Mutating a minibinder against RNA exonuclease 4

The target is RNA exonuclease 4 from Protostomia, possibly just one domain of the protein.

Target sequence: MHARKQTHTYTHTCIHTNKHTHAHRITKVLGMDCEMVGVGRHGADSILARVSLVNQYGQCIYDKFVKPTERVTDYRTNVSGVRPCHLEKGSDFKQVQREVYDLIKDKILVGHAIEHDLKVLFLDHPRKMIRDTSRFKPFRAVTGGG

The site combines strands, neighbouring loops and a short stretch of helix. The binder is a helical miniprotein of 82 residues.

Starting binder: MSELEKLFEEALSYNLSEKKKKKYREIYELFKAEGFEDELRMVLYVGLKGTKEERKNLRKIVSSQPLLSMFLGIEEYREKQQ

In silico complex, binder last:
Amino acid sequence: MHARKQTHTYTHTCIHTNKHTHAHRITKVLGMDCEMVGVGRHGADSILARVSLVNQYGQCIYDKFVKPTERVTDYRTNVSGVRPCHLEKGSDFKQVQREVYDLIKDKILVGHAIEHDLKVLFLDHPRKMIRDTSRFKPFRAVTGGG
Amino acid sequence: MSELEKLFEEALSYNLSEKKKKKYREIYELFKAEGFEDELRMVLYVGLKGTKEERKNLRKIVSSQPLLSMFLGIEEYREKQQ
């Protein structure tokens, strides 16, 4: 029963993935990005391979590779940057899921296609707390060249 | 004036053509009206005040929206450093 107490827990989680940074504040607005690898026939299905979170200042507060839960059939390296060696040393999926849940609870999430990210994490997040940048396309349709 | 508005006016104070200023204001107002103020504040702040690494990190987050990414990489910001 500890989901309520993380507003000031940045010292416990801020530096897990950073190589030389100071402790970074967990802000009310976070950016989220996931990389995925292909599983199943021809790599058609996606599973989580990496999760990154940044605070509102662009500082990394979480970045972990995730040990695959299924056999990888397509690392998709050209777009994901993920290689087999990254996943051999990846963190346990349930551990990553719990850590990400604790970090994003009650936060505004910014990112691309966040619904897909949440799906591969098997997490829910209130829609009113999601700012999906892939959703905003009316300016592209109007200008054609801007 | 809100913090967001101050950041935007600071971005426009750099050496931008009038055509670019008008375009950036149109984009800013559209994102604001669509409820993306948090994203605007993030990209404006990091674009104006962030380190190279912080800009790289945020660029990944907003890469699918080139109009937001634009605020991170405006050469005019970096040319007018003080």
């Amino acid at each position: 029963m500890h989901a309520r107490k993380q507003t000031h827990t940045y010292t416990h989680t801020c530096i897990h993935t950073n190589k030389h940074t100071h402790a970074h504040r967990i802000t009310k607005v976070l950016g989220m990005d996931c990389e995925m690898v292909g599983v199943g026939r021809h790599g058609a299905d996606s599973i989580l391979a990496r999760v990154s979170l940044v605070n509102q200042y662009g500082q990394c507060i979480y970045d972990k590779f995730v040990k695959p839960t299924e056999r990888v059939t397509d690392y998709r390296t050209n777009v994901s940057g993920v290689r087999p060696c990254h996943l051999e040393k990846g963190s346990d999926f349930k551990q990553v899921q719990r850590e990400v849940y604790d970090l994003i609870k009650d936060k505004i999430l910014v990112g691309h296609a966040i619904e897909h990210d949440l799906k591969v994490l098997f997490l829910d997040h209130p829609r009113k707390m999601i700012r999906d940048t892939s959703r905003f396309k009316p300016f592209r349709a109007v200008t054609g060249g801007g | 004036m809100s913090e967001l508005e101050k950041l935007f006016e600071e971005a426009l104070s750099y050496n931008l053509s009038e055509k670019k200023k008008k375009k950036y204001r149109e984009i800013y107002e559209l994102f604001k009206a669509e409820g993306f103020e948090d994203e605007l504040r993030m990209v404006l702040y990091v674009g104006l005040k962030g380190t190279k690494e912080e800009r790289k990190n945020l660029r990944k987050i907003v890469s699918s929206q080139p109009l937001l990414s634009m605020f991170l990489g405006i050469e005019e910001y970096r040319e007018k450093q003080q």

All structures and effects of mutation here are inferred from a predictive model; none is measured. Each mutant is built on, and compared with, the best binder so far, called the incumbent.

1. Q: Does M42S+I61V make a better binder? A: No, it is predicted to make a far worse one. Binder Met42, in helix 3, lies against target Val29, Gln56 and Val110, whereas serine only hydrogen-bonds to the Gln56 backbone. In helix 4, binder Ile61 covers target Gly31, Met32, Asp33, Val54 and Val110; valine keeps just Gly31 and Val110. Both mutations remove nonpolar bulk, and this mutant alone cannot divide the blame.

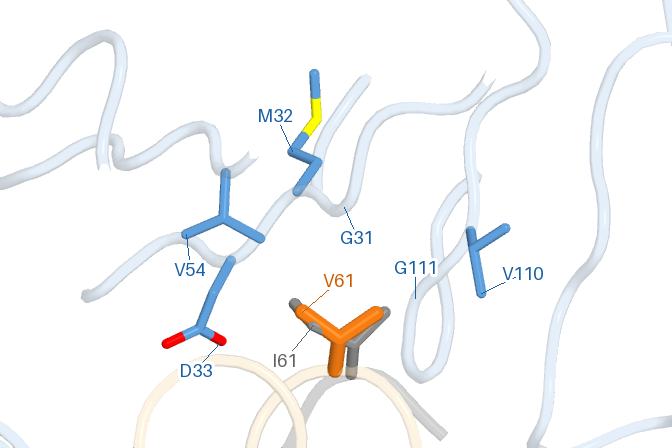
Close-up of I61V, old side chain gray and new orange, with target residues including Gly31, Val54 and Val110 in blue. Dashes in these pictures mark polar contacts in a single prediction; some don't hold up in repeat predictions, and the text doesn't count them.

2. Q: I need a binder at least as good as the incumbent. Does E34R+E54F clear that bar? A: No, it falls far short in the prediction. Binder Glu34 (helix 2) rests on target Phe136, and binder Glu54 (helix 4) on target Gly58 and Gln59. Losing both acids may be unfavorable beside a site rich in arginine, but the model cannot place this mutant reliably, so the cause stays open.

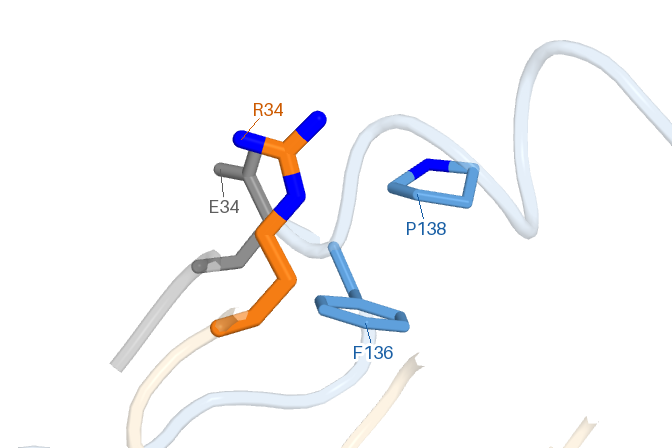
Close-up of E34R with target Phe136 and Pro138.

3. Q: True or false: Y45R would cost the binder some of its binding. A: False; predicted binding is retained. Binder Tyr45, in helix 3, leans on target Tyr57, and so does arginine. Its long chain and flat tip can plausibly stand in for a ring. The incumbent stays.

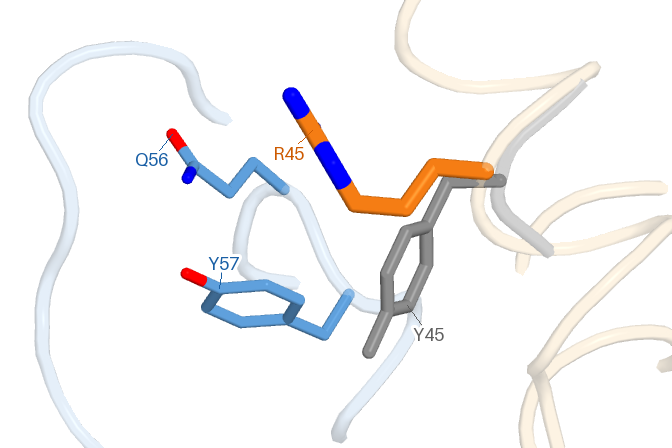
Close-up of Y45R with target Gln56 and Tyr57.

4. Q: Could you tell me whether V46F+S64Q loses or gains affinity? A: It loses a great deal of predicted affinity. Binder Val46 (helix 3) touches target Tyr57, while binder Ser64, in a loop, hydrogen-bonds to target His112 and Thr133. Both replacements are larger, so crowding is possible, but no dependable bound structure emerges to show it.

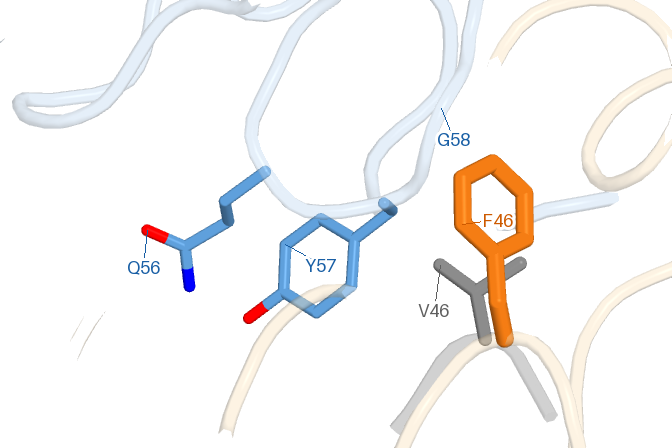
Close-up of V46F with target Gln56, Tyr57 and Gly58.

5. Q: Does I61W improve the binder? A: No, the model makes it far worse. Tryptophan reaches target Gly111 and keeps Gly31 and Val110, but gives up Met32, Asp33 and Val54. Binder Ser64 also loses its hydrogen bond to target Thr133. The big ring probably cannot settle where isoleucine fits.

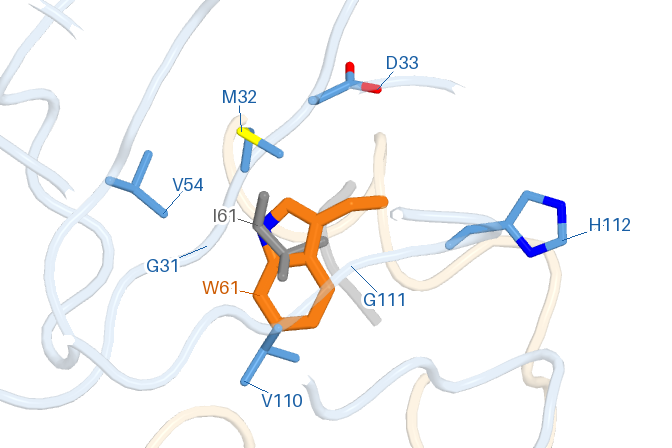
Close-up of I61W with target residues including Gly31, Val110 and Gly111.

6. Q: Is I61V alone at least as good as the incumbent? A: Yes, it is predicted to match it, though it does not replace it. Valine again holds only target Gly31 and Val110, and binder Lys60 loses its salt bridge to target Asp33. Since this is tolerated, the first mutant's loss points to M42S, alone or in combination.

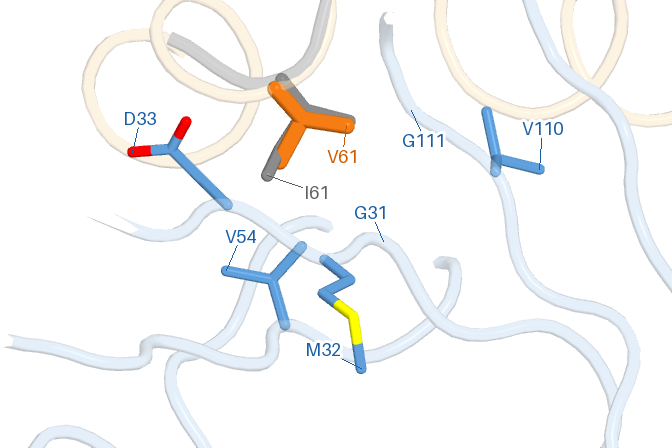
Close-up of I61V with target residues including Gly31, Val54 and Val110.

7. Q: True or false: K23E+F36Q would weaken binding. A: False; computed binding holds about level. Binder Lys23 (helix 2) only grazes target Phe139, and glutamate finds no lasting partner. In helix 3, binder Phe36 lies on target Arg131 and Phe136, and glutamine keeps the latter, which may be enough here. Neither mutation is kept.

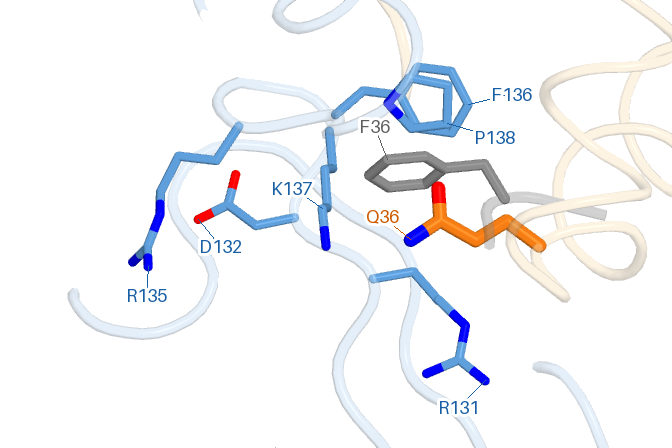
Close-up of F36Q with target residues including Arg131 and Phe136.

8. Q: Would you say K23F+E39L loses or gains affinity? A: It gains predicted affinity and becomes the incumbent. Binder Phe23 finds a nonpolar partner in target Val142. In helix 3, binder Glu39 touches target Val110 and Arg131; leucine touches Val110 and Thr133. The backbone of binder Gly35 gains a hydrogen bond to target Arg131, while binder Ser64 loses its bond to target Thr133. New nonpolar contact or removing a charge beside valine could each help; the credit belongs to the pair.

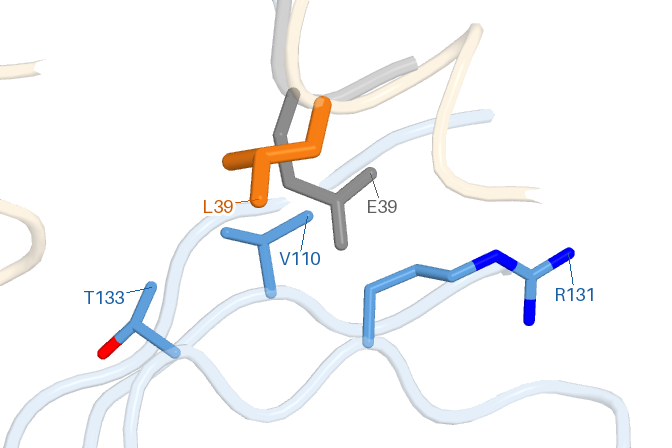
Close-up of E39L with target Val110, Arg131 and Thr133.

9. Q: Does D38E make a better binder? A: No, it is predicted to be no different, and the incumbent stays. Binder Asp38, in helix 3, touches target Val29. The longer glutamate also reaches target Ile108 and forms a salt bridge with Arg131. Binder Ile61 meanwhile loses a backbone hydrogen bond to target Thr133, so the changes may cancel.

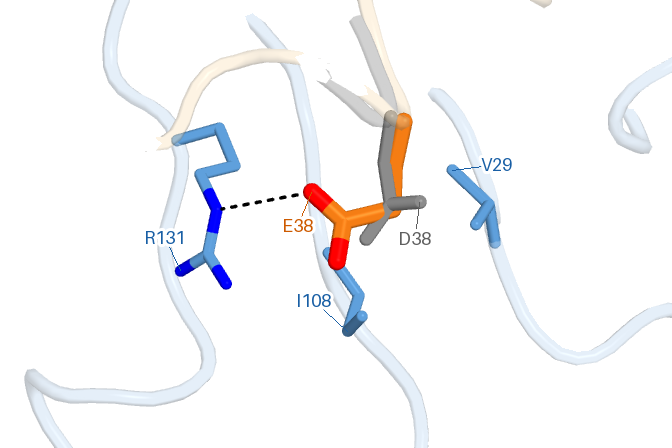
Close-up of D38E with target Val29, Ile108 and Arg131.

10. Q: I need to match the incumbent or beat it. Does M42E+K60R manage that? A: No, it is predicted to fall far short. Like methionine, binder Glu42 touches target Gln56, but it brings charge near a nonpolar patch. Binder Lys60 (helix 4) forms salt bridges with target Asp33 and Glu35; arginine keeps only the Asp33 bridge. Either could hurt, though both polar replacements of Met42 occur in much poorer mutants.

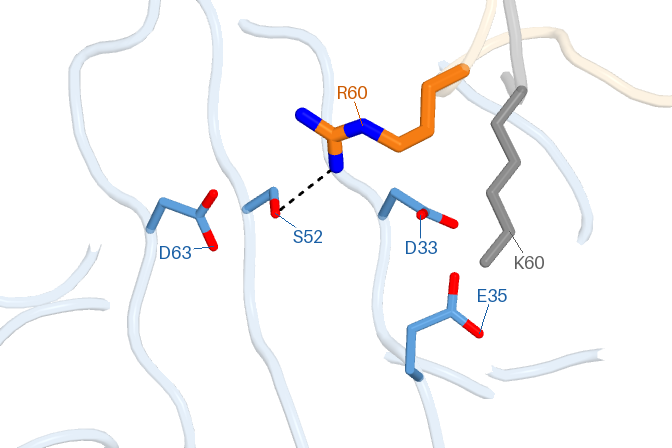
Close-up of K60R with target residues including Asp33 and Glu35.

11. Q: True or false: L30F+F36Q would cost some binding. A: False; the model has binding retained. In helix 2, binder Leu30 touches target Pro138, whereas phenylalanine spreads over Phe136, Phe139 and Val142. Binder Gln36 again keeps target Phe136 and drops Arg131. One mutation may offset the other, or both may be neutral. Neither is kept.

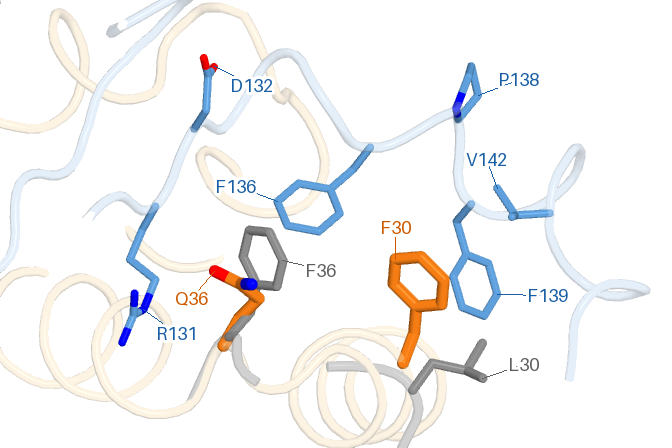
Close-up of L30F+F36Q with target residues including Arg131, Phe136, Phe139 and Val142.

12. Q: Please tell me, does E34Q+S64G lose or gain affinity? A: It gains, by prediction, and is the new incumbent. Binder Gln34 keeps glutamate's contact with target Phe136, adds Lys137 and hydrogen-bonds to that residue's backbone. Unlike a carboxylate, an amide can donate as well as accept such bonds. Binder Gly64 gives up serine's hydrogen bond to target His112 and scarcely meets it. The new bond or a freer loop may help, but neither mutation is tested alone.

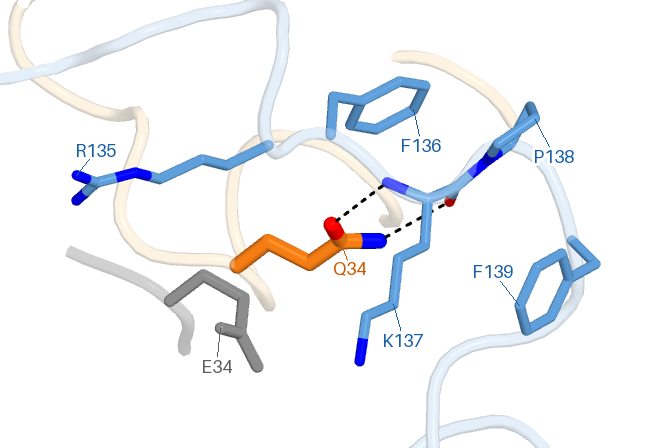
Close-up of E34Q with target residues including Phe136 and Lys137.

13. Q: Does F36Q+Q65P make a better binder? A: No, a worse one in the model. Binder Phe36 now spans target Arg131, Asp132, Thr133 and Phe136, and glutamine keeps only Arg131. Binder Gln34 also lets go of target Lys137. In the binder's loop, Pro65 touches target Thr133 as Gln65 does. Earlier mutants tolerate F36Q, so either proline's rigidity costs something or the ring matters more in this incumbent.

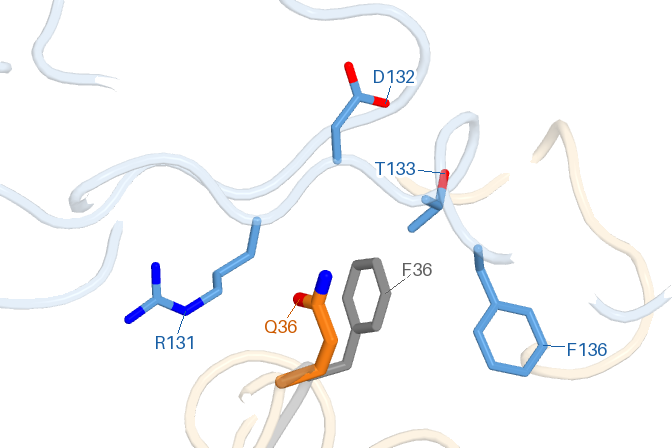
Close-up of F36Q with target Arg131, Asp132, Thr133 and Phe136.

14. Q: Is E26K at least as good as the incumbent? A: Yes, predictions put them level, and the incumbent stays. Neither glutamate nor lysine at this helix 2 position keeps in touch with the target, which probably explains why reversing the charge matters so little.

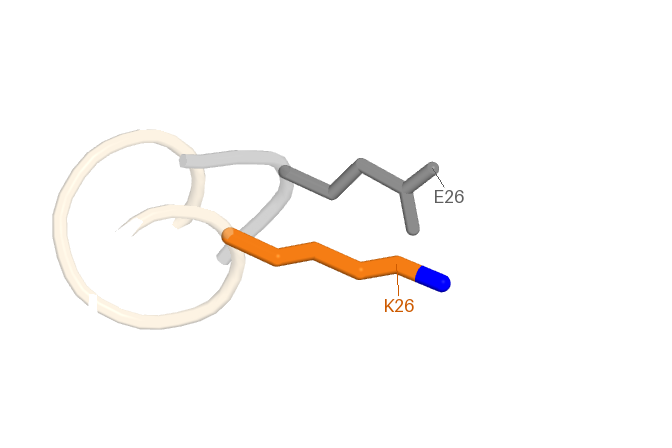
Close-up of E26K, with no target residue near enough to be drawn.

15. Q: True or false: I61L+L68P would cost some binding. A: True, predicted binding is lost. Binder Leu61 trades target Asp33 and Val54 for Gly111. Binder residue 68 merely brushes target Thr133 as leucine or proline, but proline could disturb helix 5. Valine sheds those same contacts at position 61 harmlessly, so leucine's shape or the proline is the likelier cause.

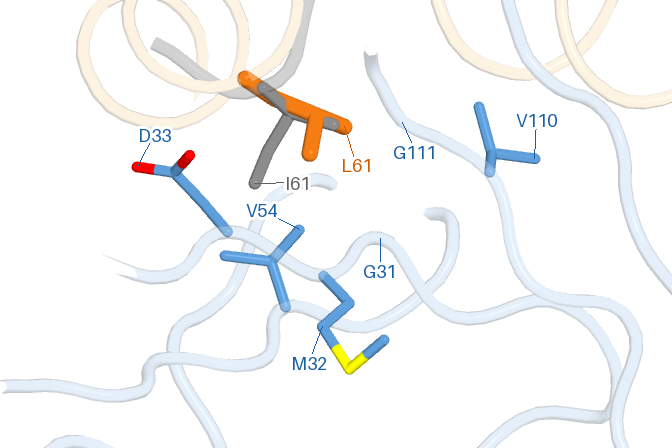
Close-up of I61L with target residues including Asp33, Val54 and Gly111.

16. Q: I'd be thankful to know whether L39N loses or gains affinity. A: It gains predicted affinity and becomes the incumbent. Binder Asn39 stays against target Val110, as leucine does, and adds a hydrogen bond to the Arg131 backbone, while binder Gly35 loses its bond to that residue. Binder Asp38 and Met42 also gain contact with target Ile108 and Val29, respectively. A compact, neutral amide seems to suit this meeting of nonpolar surface and open backbone.

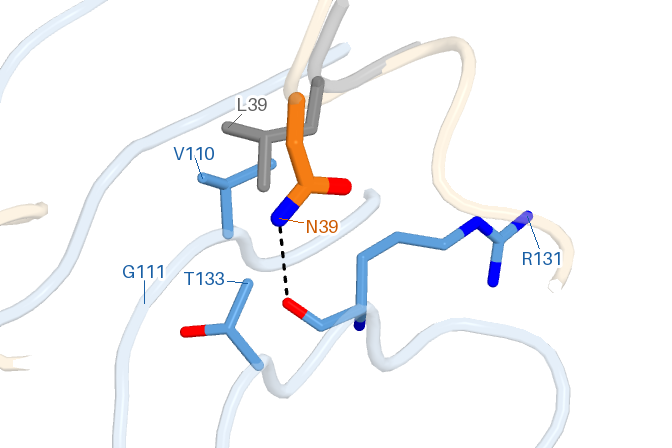
Close-up of L39N with target Val110, Gly111, Arg131 and Thr133.

The best design carries K23F+E34Q+E39N+S64G relative to the start. It is predicted to bind far better, and the model is confident of its interface.

Final binder: MSELEKLFEEALSYNLSEKKKKFYREIYELFKAQGFEDNLRMVLYVGLKGTKEERKNLRKIVSGQPLLSMFLGIEEYREKQQ

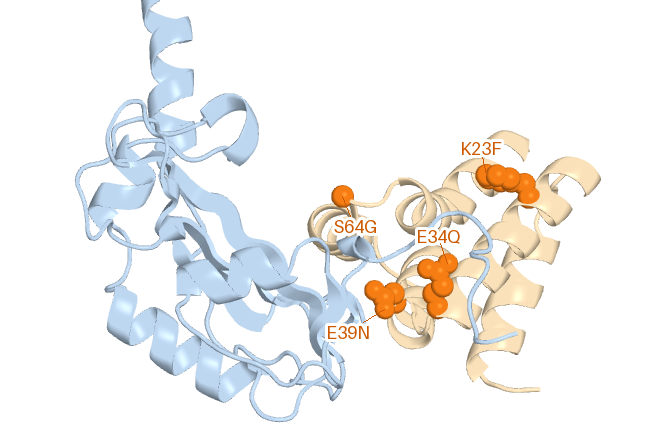
The final complex, target pale blue and binder pale orange, with side chains that differ from the start as orange spheres.

What does this target want? The predictions favor nonpolar side chains over its strands: methionine at binder position 42, against target Val29 and Val110, and isoleucine or valine at 61, over target Gly31. Binder Leu30, Phe31 and Phe36 gather around target Phe136, although position 36 sometimes accepts glutamine. Neutral amides are favored where target backbone is within reach, most clearly binder Asn39 at target Arg131. Binder Gln34, at target Lys137, is supported only together with Gly64, as is binder Phe23 only together with a change at 39.

Either acid serves at binder position 38, beside target Arg131, and positions 26 and 45 tolerate the swaps tried. The predictions argue against tryptophan at 61 and, less directly, against polar residues at 42. On the evidence of double mutants only, they also discourage proline at 65 or 68, enlarging 46 and 64 together, and pairing Arg34 with Phe54 in the binder.